# An antibody Fv against a zinc-finger domain-containing protein from Eubacteriales

A lysine flanked by hydrophobic residues and cysteines stood out in a loop of this target, a zinc-finger domain-containing protein from Eubacteriales. The binder was an antibody Fv, numbered here sequentially along each chain. Binding was never measured: all structures and outcomes below came from structure prediction.

Target sequence: MGKTFCRRCLMDEVLGEAEYVHMKEYISAIDDYIKTSEEEYEKRLSICKECDSLINGMCKLCGCFVEIRAAVKTNYCPNKNKYW

Starting Fv: VH: EVQLQESGPSLVKPSQTLSLTCSVTGDVDEEEAWSWIRKFPGNKLEYMGYIGSDGFAFYHPSLKSRISITRDTSKNQHYLQLSSVTTEDTATYYCANMMGDYWGEGTLVTVSA VL: DIVLTQSPATLSVTPGDSVSLSCRASQSIRKNLHWYQQKSHESPRLLIKYATTRASGIPSRFSGSGSGTDFTLSINSVETEDFGMYFCQQDKNLPLTFGGGTKLEIK

Co-folded model of the target and the binder:
């Protein structure tokens, strides 16, 4: 089993509690058909956690919250090196 | 090559809403994040906020109650609205990509009675 | 907010001099520090990204150093085109912030 990431730990300076709960609800409501598997999701987030482009849970390259972007299986890392 | 151009009024009265448009031309990347920055008299720069390719915006906390940044991907435009302006909002306003590689020419907005 | 303190506020030099501009962060920003140049009537121009990496097209006389809280922009043999404002900017934490700037002017 993969480790559970502390998703709030990435973004607690950017969002208030209500906005963070709303984001989690949005992610959990993503259609299973397009949703990244839990294993791949954790892999993607572990890569983003160590990335120099990460700013309080947001990727500087696309301005996206990585928790949202990583949750859609057809999305990809916006870096030219495609870390995921 | 990517080019950015700000447009909007150069004079706004106190208590009104300042509205600016940034038009992006050239080889536009749909994954780009877009920012608004302003330069006050006295050469002070303030990062006002940005809008990401996911449609979510972030705002400087001091502006959060009166700022809105939006985008229209089909027009390659993004917009700044700043409500309830005062003379302290007089500045040159720039749009830029988040990485800081591309900047608009800037537009001076004066807030005066 | 992370405060960036630039010093000196003004630096008067003769072309050919070598200079260093300081940027100090109120907390560690690792290497998330970028340098911009802004000449009169121009938009900001990215010089150095991530403390040490020159942006595309930037002359080799510009270099950056530092990490954590203390950062330096060095200009080896200042040219007349180099006079203007220099700003540091951090993107370690939101909100993104700029330093107060250093004016590089002819002596």

The lysine, target Lys60, lay between heavy-chain CDR-H3 and the light chain, while CDR-H2 met the neighbouring target residues Cys62 to Phe65. Each candidate was made from, and compared with, the best design so far, called the reference.

## 1. Heavy-chain p.Tyr50Ile and light-chain p.Leu94Pro

With these mutations, the modelled interface deteriorated. Heavy-chain Tyr50 had rested against target Met58 and Gly63, while light-chain Leu94 had touched target Val14 and Ile55 and hydrogen-bonded through its backbone to Asn56. The candidate could not be placed reliably. Isoleucine lacks the ring's reach, and proline constrains the backbone, so either might have been responsible.

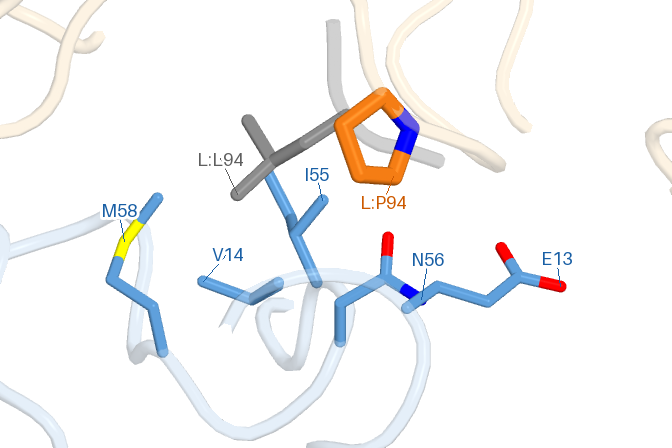
Light-chain p.Leu94Pro overlaid near target Val14, Ile55 and Asn56, with the old side chain gray, the new one orange and target residues blue. The close-ups each come from a single predicted structure, whose polar contacts are dashed; the description keeps to bonds found in a majority of the models.

## 2. Heavy-chain p.Asp54Asn and p.Met98Arg

Predicted binding was sharply reduced, and no dependable complex emerged. Heavy-chain Asp54 had contacted target Cys64 and hydrogen-bonded to the Phe65 backbone; heavy-chain Met98 had lain against target Met58 and Lys60. An arginine beside that lysine could repel it, although the loss of charge at position 54 may also have mattered.

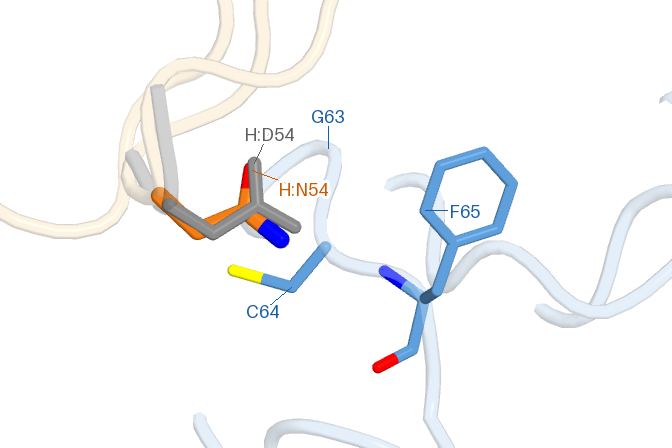
Heavy-chain p.Asp54Asn overlaid beside target Gly63, Cys64 and Phe65.

## 3. Heavy-chain p.Glu31Ser and light-chain p.Asp91Val

The predicted effect was negative. Both mutations removed an acid from a salt bridge: heavy-chain Glu31 had paired with target Arg69, and light-chain Asp91 with target Lys60. Neither serine nor valine can supply that charge. The binding mode became uncertain, and the two losses could not be weighed separately.

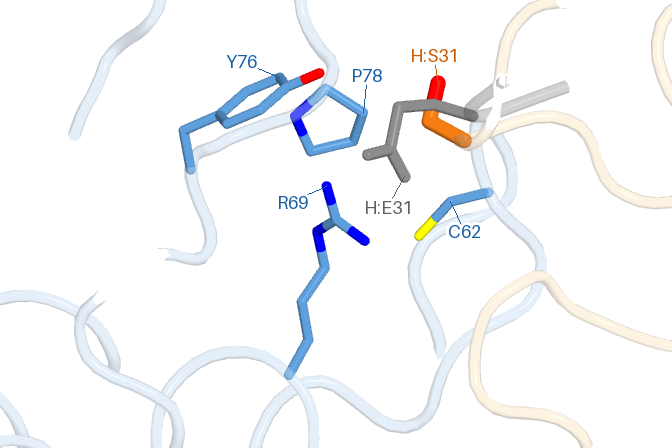
Heavy-chain p.Glu31Ser with target Cys62, Arg69, Tyr76 and Pro78.

## 4. Light-chain p.Asn93Lys and p.Leu94Ser

Predicted binding was essentially unchanged. Light-chain Lys93 lay against target Asp12, whereas the asparagine had hydrogen-bonded to Glu13. Light-chain Ser94 only grazed the surface that leucine had covered. The Fv shifted, and heavy-chain Ser53 moved its backbone-to-backbone hydrogen bond from target Cys62 to Gly63, which may have offset the losses.

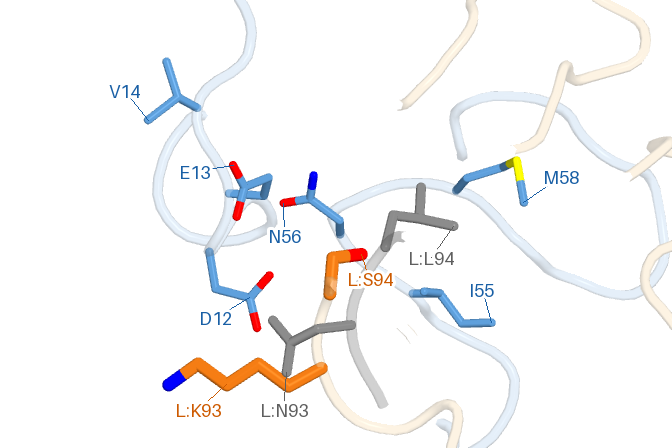
Light-chain p.Asn93Lys and p.Leu94Ser near target Asp12, Glu13, Ile55 and Asn56.

## 5. Light-chain p.Leu94Phe

This mutation left the modelled interface about as good as before. The phenylalanine kept the backbone hydrogen bond to target Asn56 and leaned on that residue instead of Val14 and Ile55. Elsewhere, heavy-chain Phe56 reached target Met23, and light-chain Arg30 paired with target Asp52. Position 94 thus appeared tolerant of different side-chain sizes.

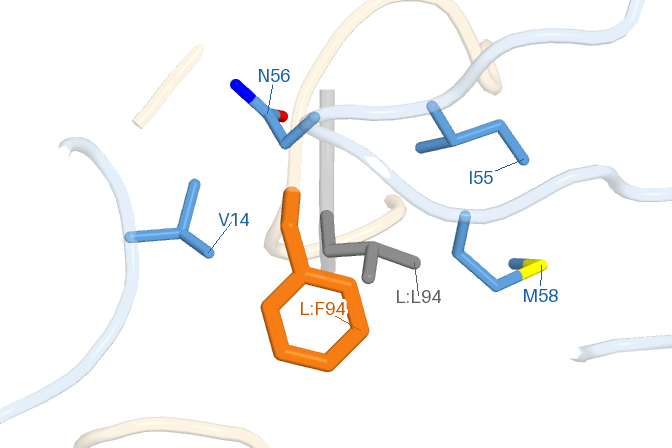
Light-chain p.Leu94Phe among target Val14, Ile55, Asn56 and Met58.

## 6. Heavy-chain p.Phe58Val and light-chain p.Asn93Gly

The pair was predicted to diminish binding. Heavy-chain Phe58 had touched target Val14, and light-chain Asn93 had hydrogen-bonded to target Glu13; the candidate found no convincing placement. Since candidate 4 had tolerated losing that hydrogen bond, the missing aromatic ring or the flexibility of glycine seemed likelier causes.

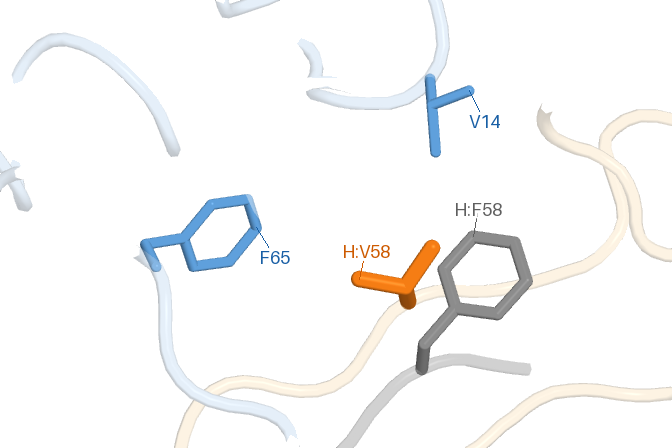
Heavy-chain p.Phe58Val with target Val14 and Phe65.

## 7. Light-chain p.Asp91Pro

The modelled interface deteriorated severely, leaving no trustworthy arrangement of the chains. Light-chain Asp91 had contacted target Ile55 and formed the salt bridge with Lys60. This lone mutation showed that the position was sensitive, although proline could have both removed the lysine's counter-charge and distorted CDR-L3.

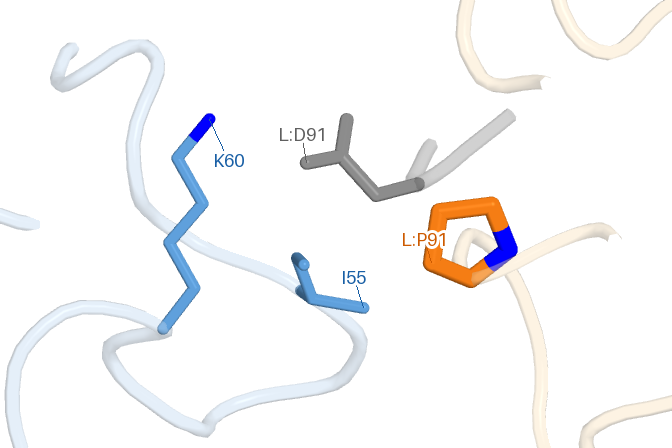
Light-chain p.Asp91Pro beside target Ile55 and Lys60.

## 8. Heavy-chain p.Glu31Thr and light-chain p.Leu94Phe

The predicted effect was neutral. Heavy-chain Thr31 gave up the salt bridge to target Arg69 but, in a shifted complex, touched Cys62 and made a backbone hydrogen bond with Gly63. Light-chain Phe94 leaned on target Asn56 without hydrogen-bonding to it. The Arg69 bridge therefore looked dispensable, pointing to light-chain Asp91 as the costlier loss in candidate 3.

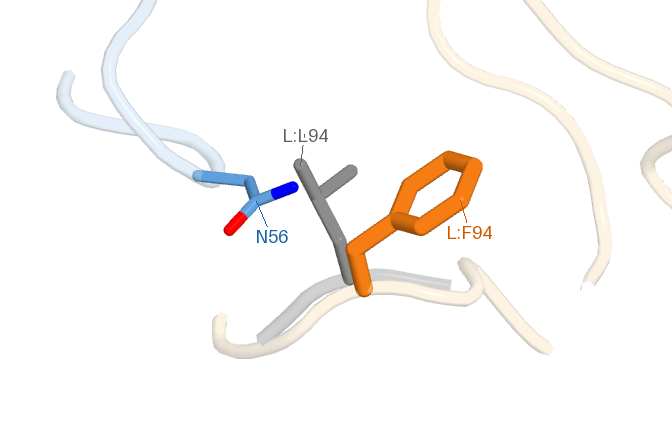
Light-chain p.Leu94Phe next to target Asn56, with the earlier Fv overlaid on the new complex.

## 9. Heavy-chain p.Tyr50Ser and p.Gly52Arg

Predicted binding fell steeply, and the Fv could not be docked with any certainty. Heavy-chain Tyr50 had covered target Met58 and Gly63, and heavy-chain Gly52 had skirted target Cys62 and Gly63. Serine may have left a cavity where the ring had been, while arginine may have been too long to fit so near the target backbone.

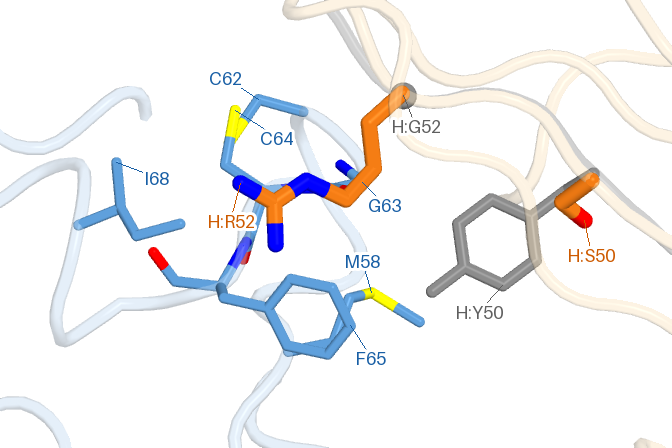
Heavy-chain p.Tyr50Ser and p.Gly52Arg overlaid near target Met58, Cys62, Gly63 and Cys64.

## 10. Heavy-chain p.Ser53Tyr and light-chain p.Asn93His

These mutations made little difference to predicted binding. Heavy-chain Tyr53 kept the backbone-to-backbone bond with target Cys62, trading serine's additional hydrogen bond for contact with Cys64. Light-chain His93 lost the bond to target Glu13 and merely brushed Ile55 and Asn56. New salt bridges, from heavy-chain Lys64 to target Glu19 and light-chain Arg30 to target Asp52, brought no net gain.

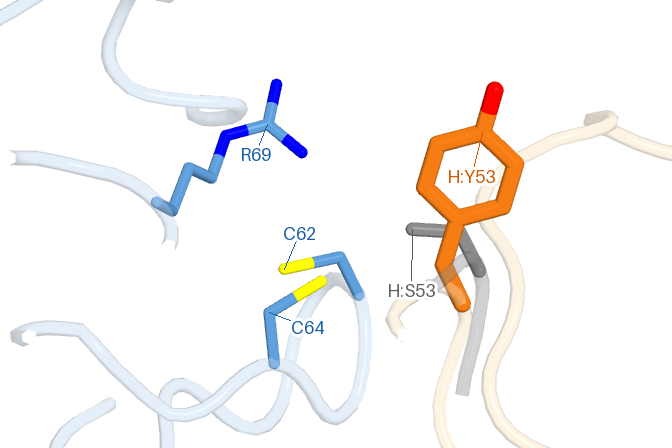
Heavy-chain p.Ser53Tyr with target Cys62, Cys64 and Arg69.

## 11. Heavy-chain p.Glu32Tyr and p.Gly52Ser

The modelled interface improved, and this candidate became the reference. Heavy-chain Ser52 nestled against target Gly63 and Cys64, filling space that glycine had left. Heavy-chain Tyr32, like the glutamate, made only glancing contact with target Leu61 and Cys62, but neighbouring Ala33 gained a backbone hydrogen bond with target Leu61.

Light-chain Tyr50 took over from light-chain Asn32 in bonding to the target Asp52 backbone. Heavy-chain Ser53 lost its additional bond to target Cys62, and heavy-chain Asp54 its bond to target Phe65. A closer fit along the loop plausibly outweighed these losses, though neither mutation was tested alone.

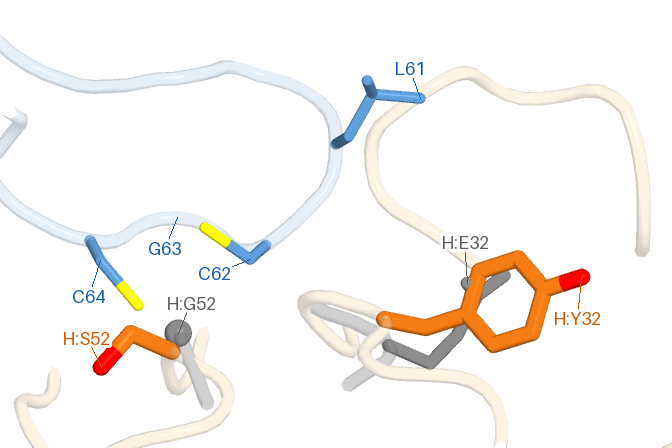
Heavy-chain p.Glu32Tyr and p.Gly52Ser along target Leu61, Cys62, Gly63 and Cys64.

## 12. Heavy-chain p.Ala33Leu and light-chain p.Asp91Thr

The predicted effect was strongly negative, with no credible bound structure. Heavy-chain Ala33 had sat against target Cys62 while bonding to the Leu61 backbone, an approach that leucine could obstruct. Light-chain Thr91, though polar, could not replace the salt bridge to target Lys60. Either change might have sufficed.

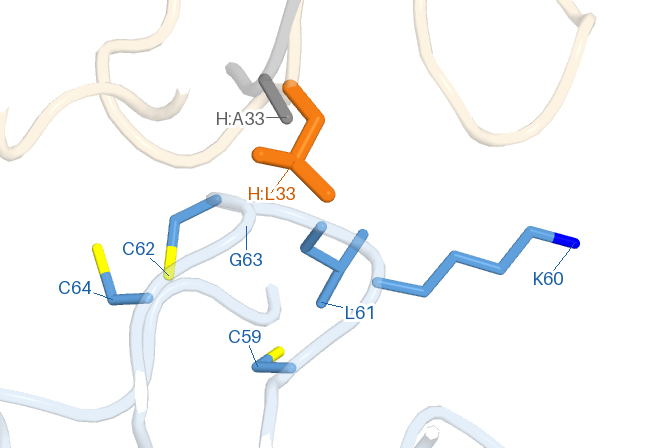
Heavy-chain p.Ala33Leu overlaid beside target Lys60, Leu61, Cys62 and Gly63.

## 13. Heavy-chain p.Phe56Arg and light-chain p.Asn32Gln

Together these were predicted to boost binding, and both were carried into the new reference. Heavy-chain Phe56 had by then lost consistent contact with the target, whereas arginine lay against target Met23 and Phe65. Light-chain Gln32 hydrogen-bonded to the target Asp52 backbone, which asparagine had scarcely reached in the preceding reference; light-chain Tyr50 relinquished that bond. Light-chain Leu96 also regained contact with target Ile55. Longer, flexible side chains may have helped at either position.

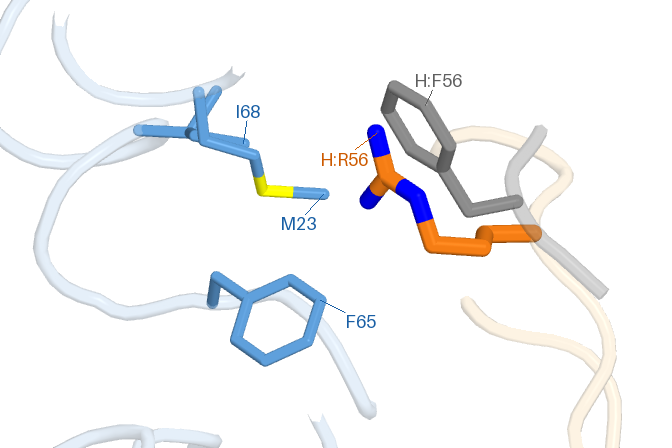
Heavy-chain p.Phe56Arg near target Met23, Phe65 and Ile68.

## 14. Heavy-chain p.Ser52Phe and p.Met99Thr

Predicted binding was reduced. Heavy-chain Phe52 met target Met58 and Gly63 instead of Gly63 and Cys64. The complex shifted, separating heavy-chain Tyr50 from target Gly63 and heavy-chain Asp54 from target Cys64. Heavy-chain Thr99 hardly reached target Lys60 and Leu61, where methionine had fitted closely. Excess bulk at one position and lost reach at the other probably outweighed new hydrogen bonds from CDR-H2.

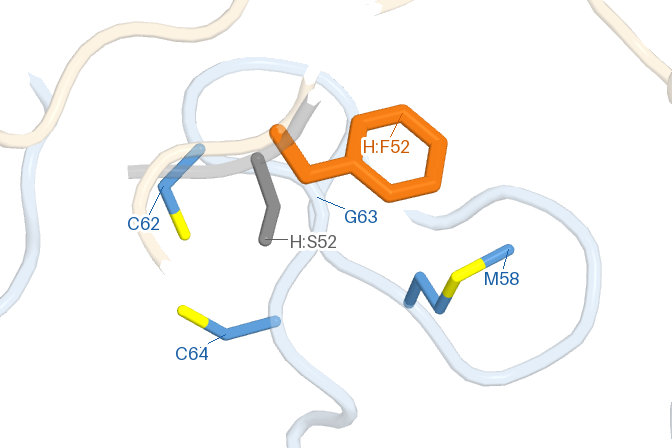
Heavy-chain p.Ser52Phe with target Met58, Cys62, Gly63 and Cys64.

## 15. Heavy-chain p.Ser53Ala and light-chain p.Tyr50Arg

The modelled interface held roughly steady. Heavy-chain Ala53 rested on target Cys62 and retained their backbone bond, which needs no hydroxyl. Light-chain Arg50 added a salt bridge to the contact tyrosine had made with target Asp52, but light-chain Lys31 and Gln32 lost their interactions with that aspartate. The acid seemed simply to have exchanged partners.

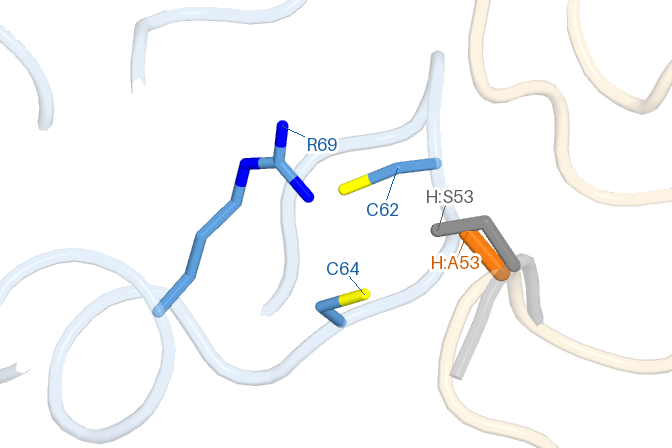
Heavy-chain p.Ser53Ala beside target Cys62, Cys64 and Arg69.

## 16. Light-chain p.Lys92Val

Predicted binding was improved, and the mutation was kept. The lysine had only skimmed target Ile55 and Asn56; valine settled against target Phe5. Light-chain Asn93 gained a hydrogen bond to target Asn56, while light-chain Leu94 and Leu96 lost contact with target Asn56 and Ile55, respectively. A compact hydrophobic group probably suited the aromatic ring better than a flexible, charged one.

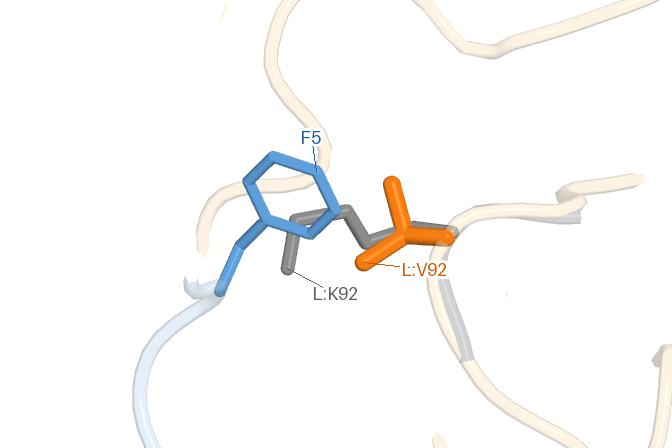
Light-chain p.Lys92Val next to target Phe5.

## The resulting design

Candidate 16 was the best overall, combining heavy-chain p.Glu32Tyr, p.Gly52Ser and p.Phe56Arg with light-chain p.Asn32Gln and p.Lys92Val. Its predicted binding was far better than that of the starting Fv, although the interface was modelled with only moderate confidence.

Final Fv: VH: EVQLQESGPSLVKPSQTLSLTCSVTGDVDEEYAWSWIRKFPGNKLEYMGYISSDGRAFYHPSLKSRISITRDTSKNQHYLQLSSVTTEDTATYYCANMMGDYWGEGTLVTVSA VL: DIVLTQSPATLSVTPGDSVSLSCRASQSIRKQLHWYQQKSHESPRLLIKYATTRASGIPSRFSGSGSGTDFTLSINSVETEDFGMYFCQQDVNLPLTFGGGTKLEIK

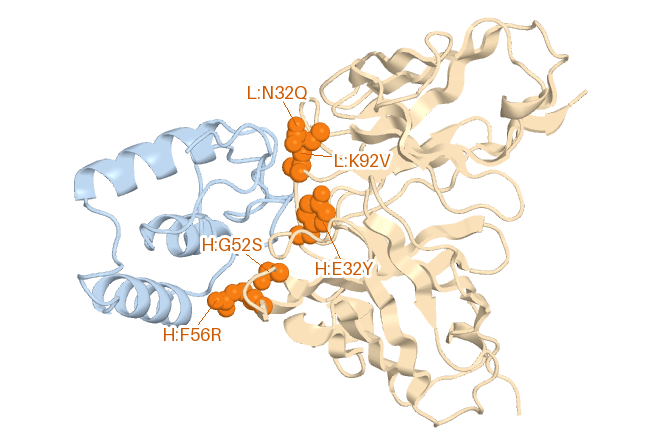
The final complex, with the target pale blue, the Fv pale orange and side chains that differ from the start as orange spheres.

## What the predictions favored

At target Lys60, the predictions favored an aspartate at light-chain 91, with methionines at heavy-chain 98 and 99 providing nonpolar contact. Along target Leu61 to Cys64, they favored backbone hydrogen bonds from heavy-chain 33 and 53, small side chains at 33 and 52, and tyrosine at 50.

Around this core, target Phe5 was suited by valine at light-chain 92, and target Asp52 by a nearby positive charge and the amide of light-chain Gln32. Heavy-chain 31 and 53 and light-chain 93 and 94 accepted several side chains. Heavy-chain Arg56 made no steady contact in the final model, so its role remained uncertain.

Replacing light-chain Asp91, putting proline into CDR-L3, shrinking heavy-chain 50, 58 or 99, placing arginine at heavy-chain 98 and adding bulk at heavy-chain 33 or 52 all accompanied weaker predicted binding. Only p.Asp91Pro was tested alone among these, so the others were reasons for caution rather than firm exclusions.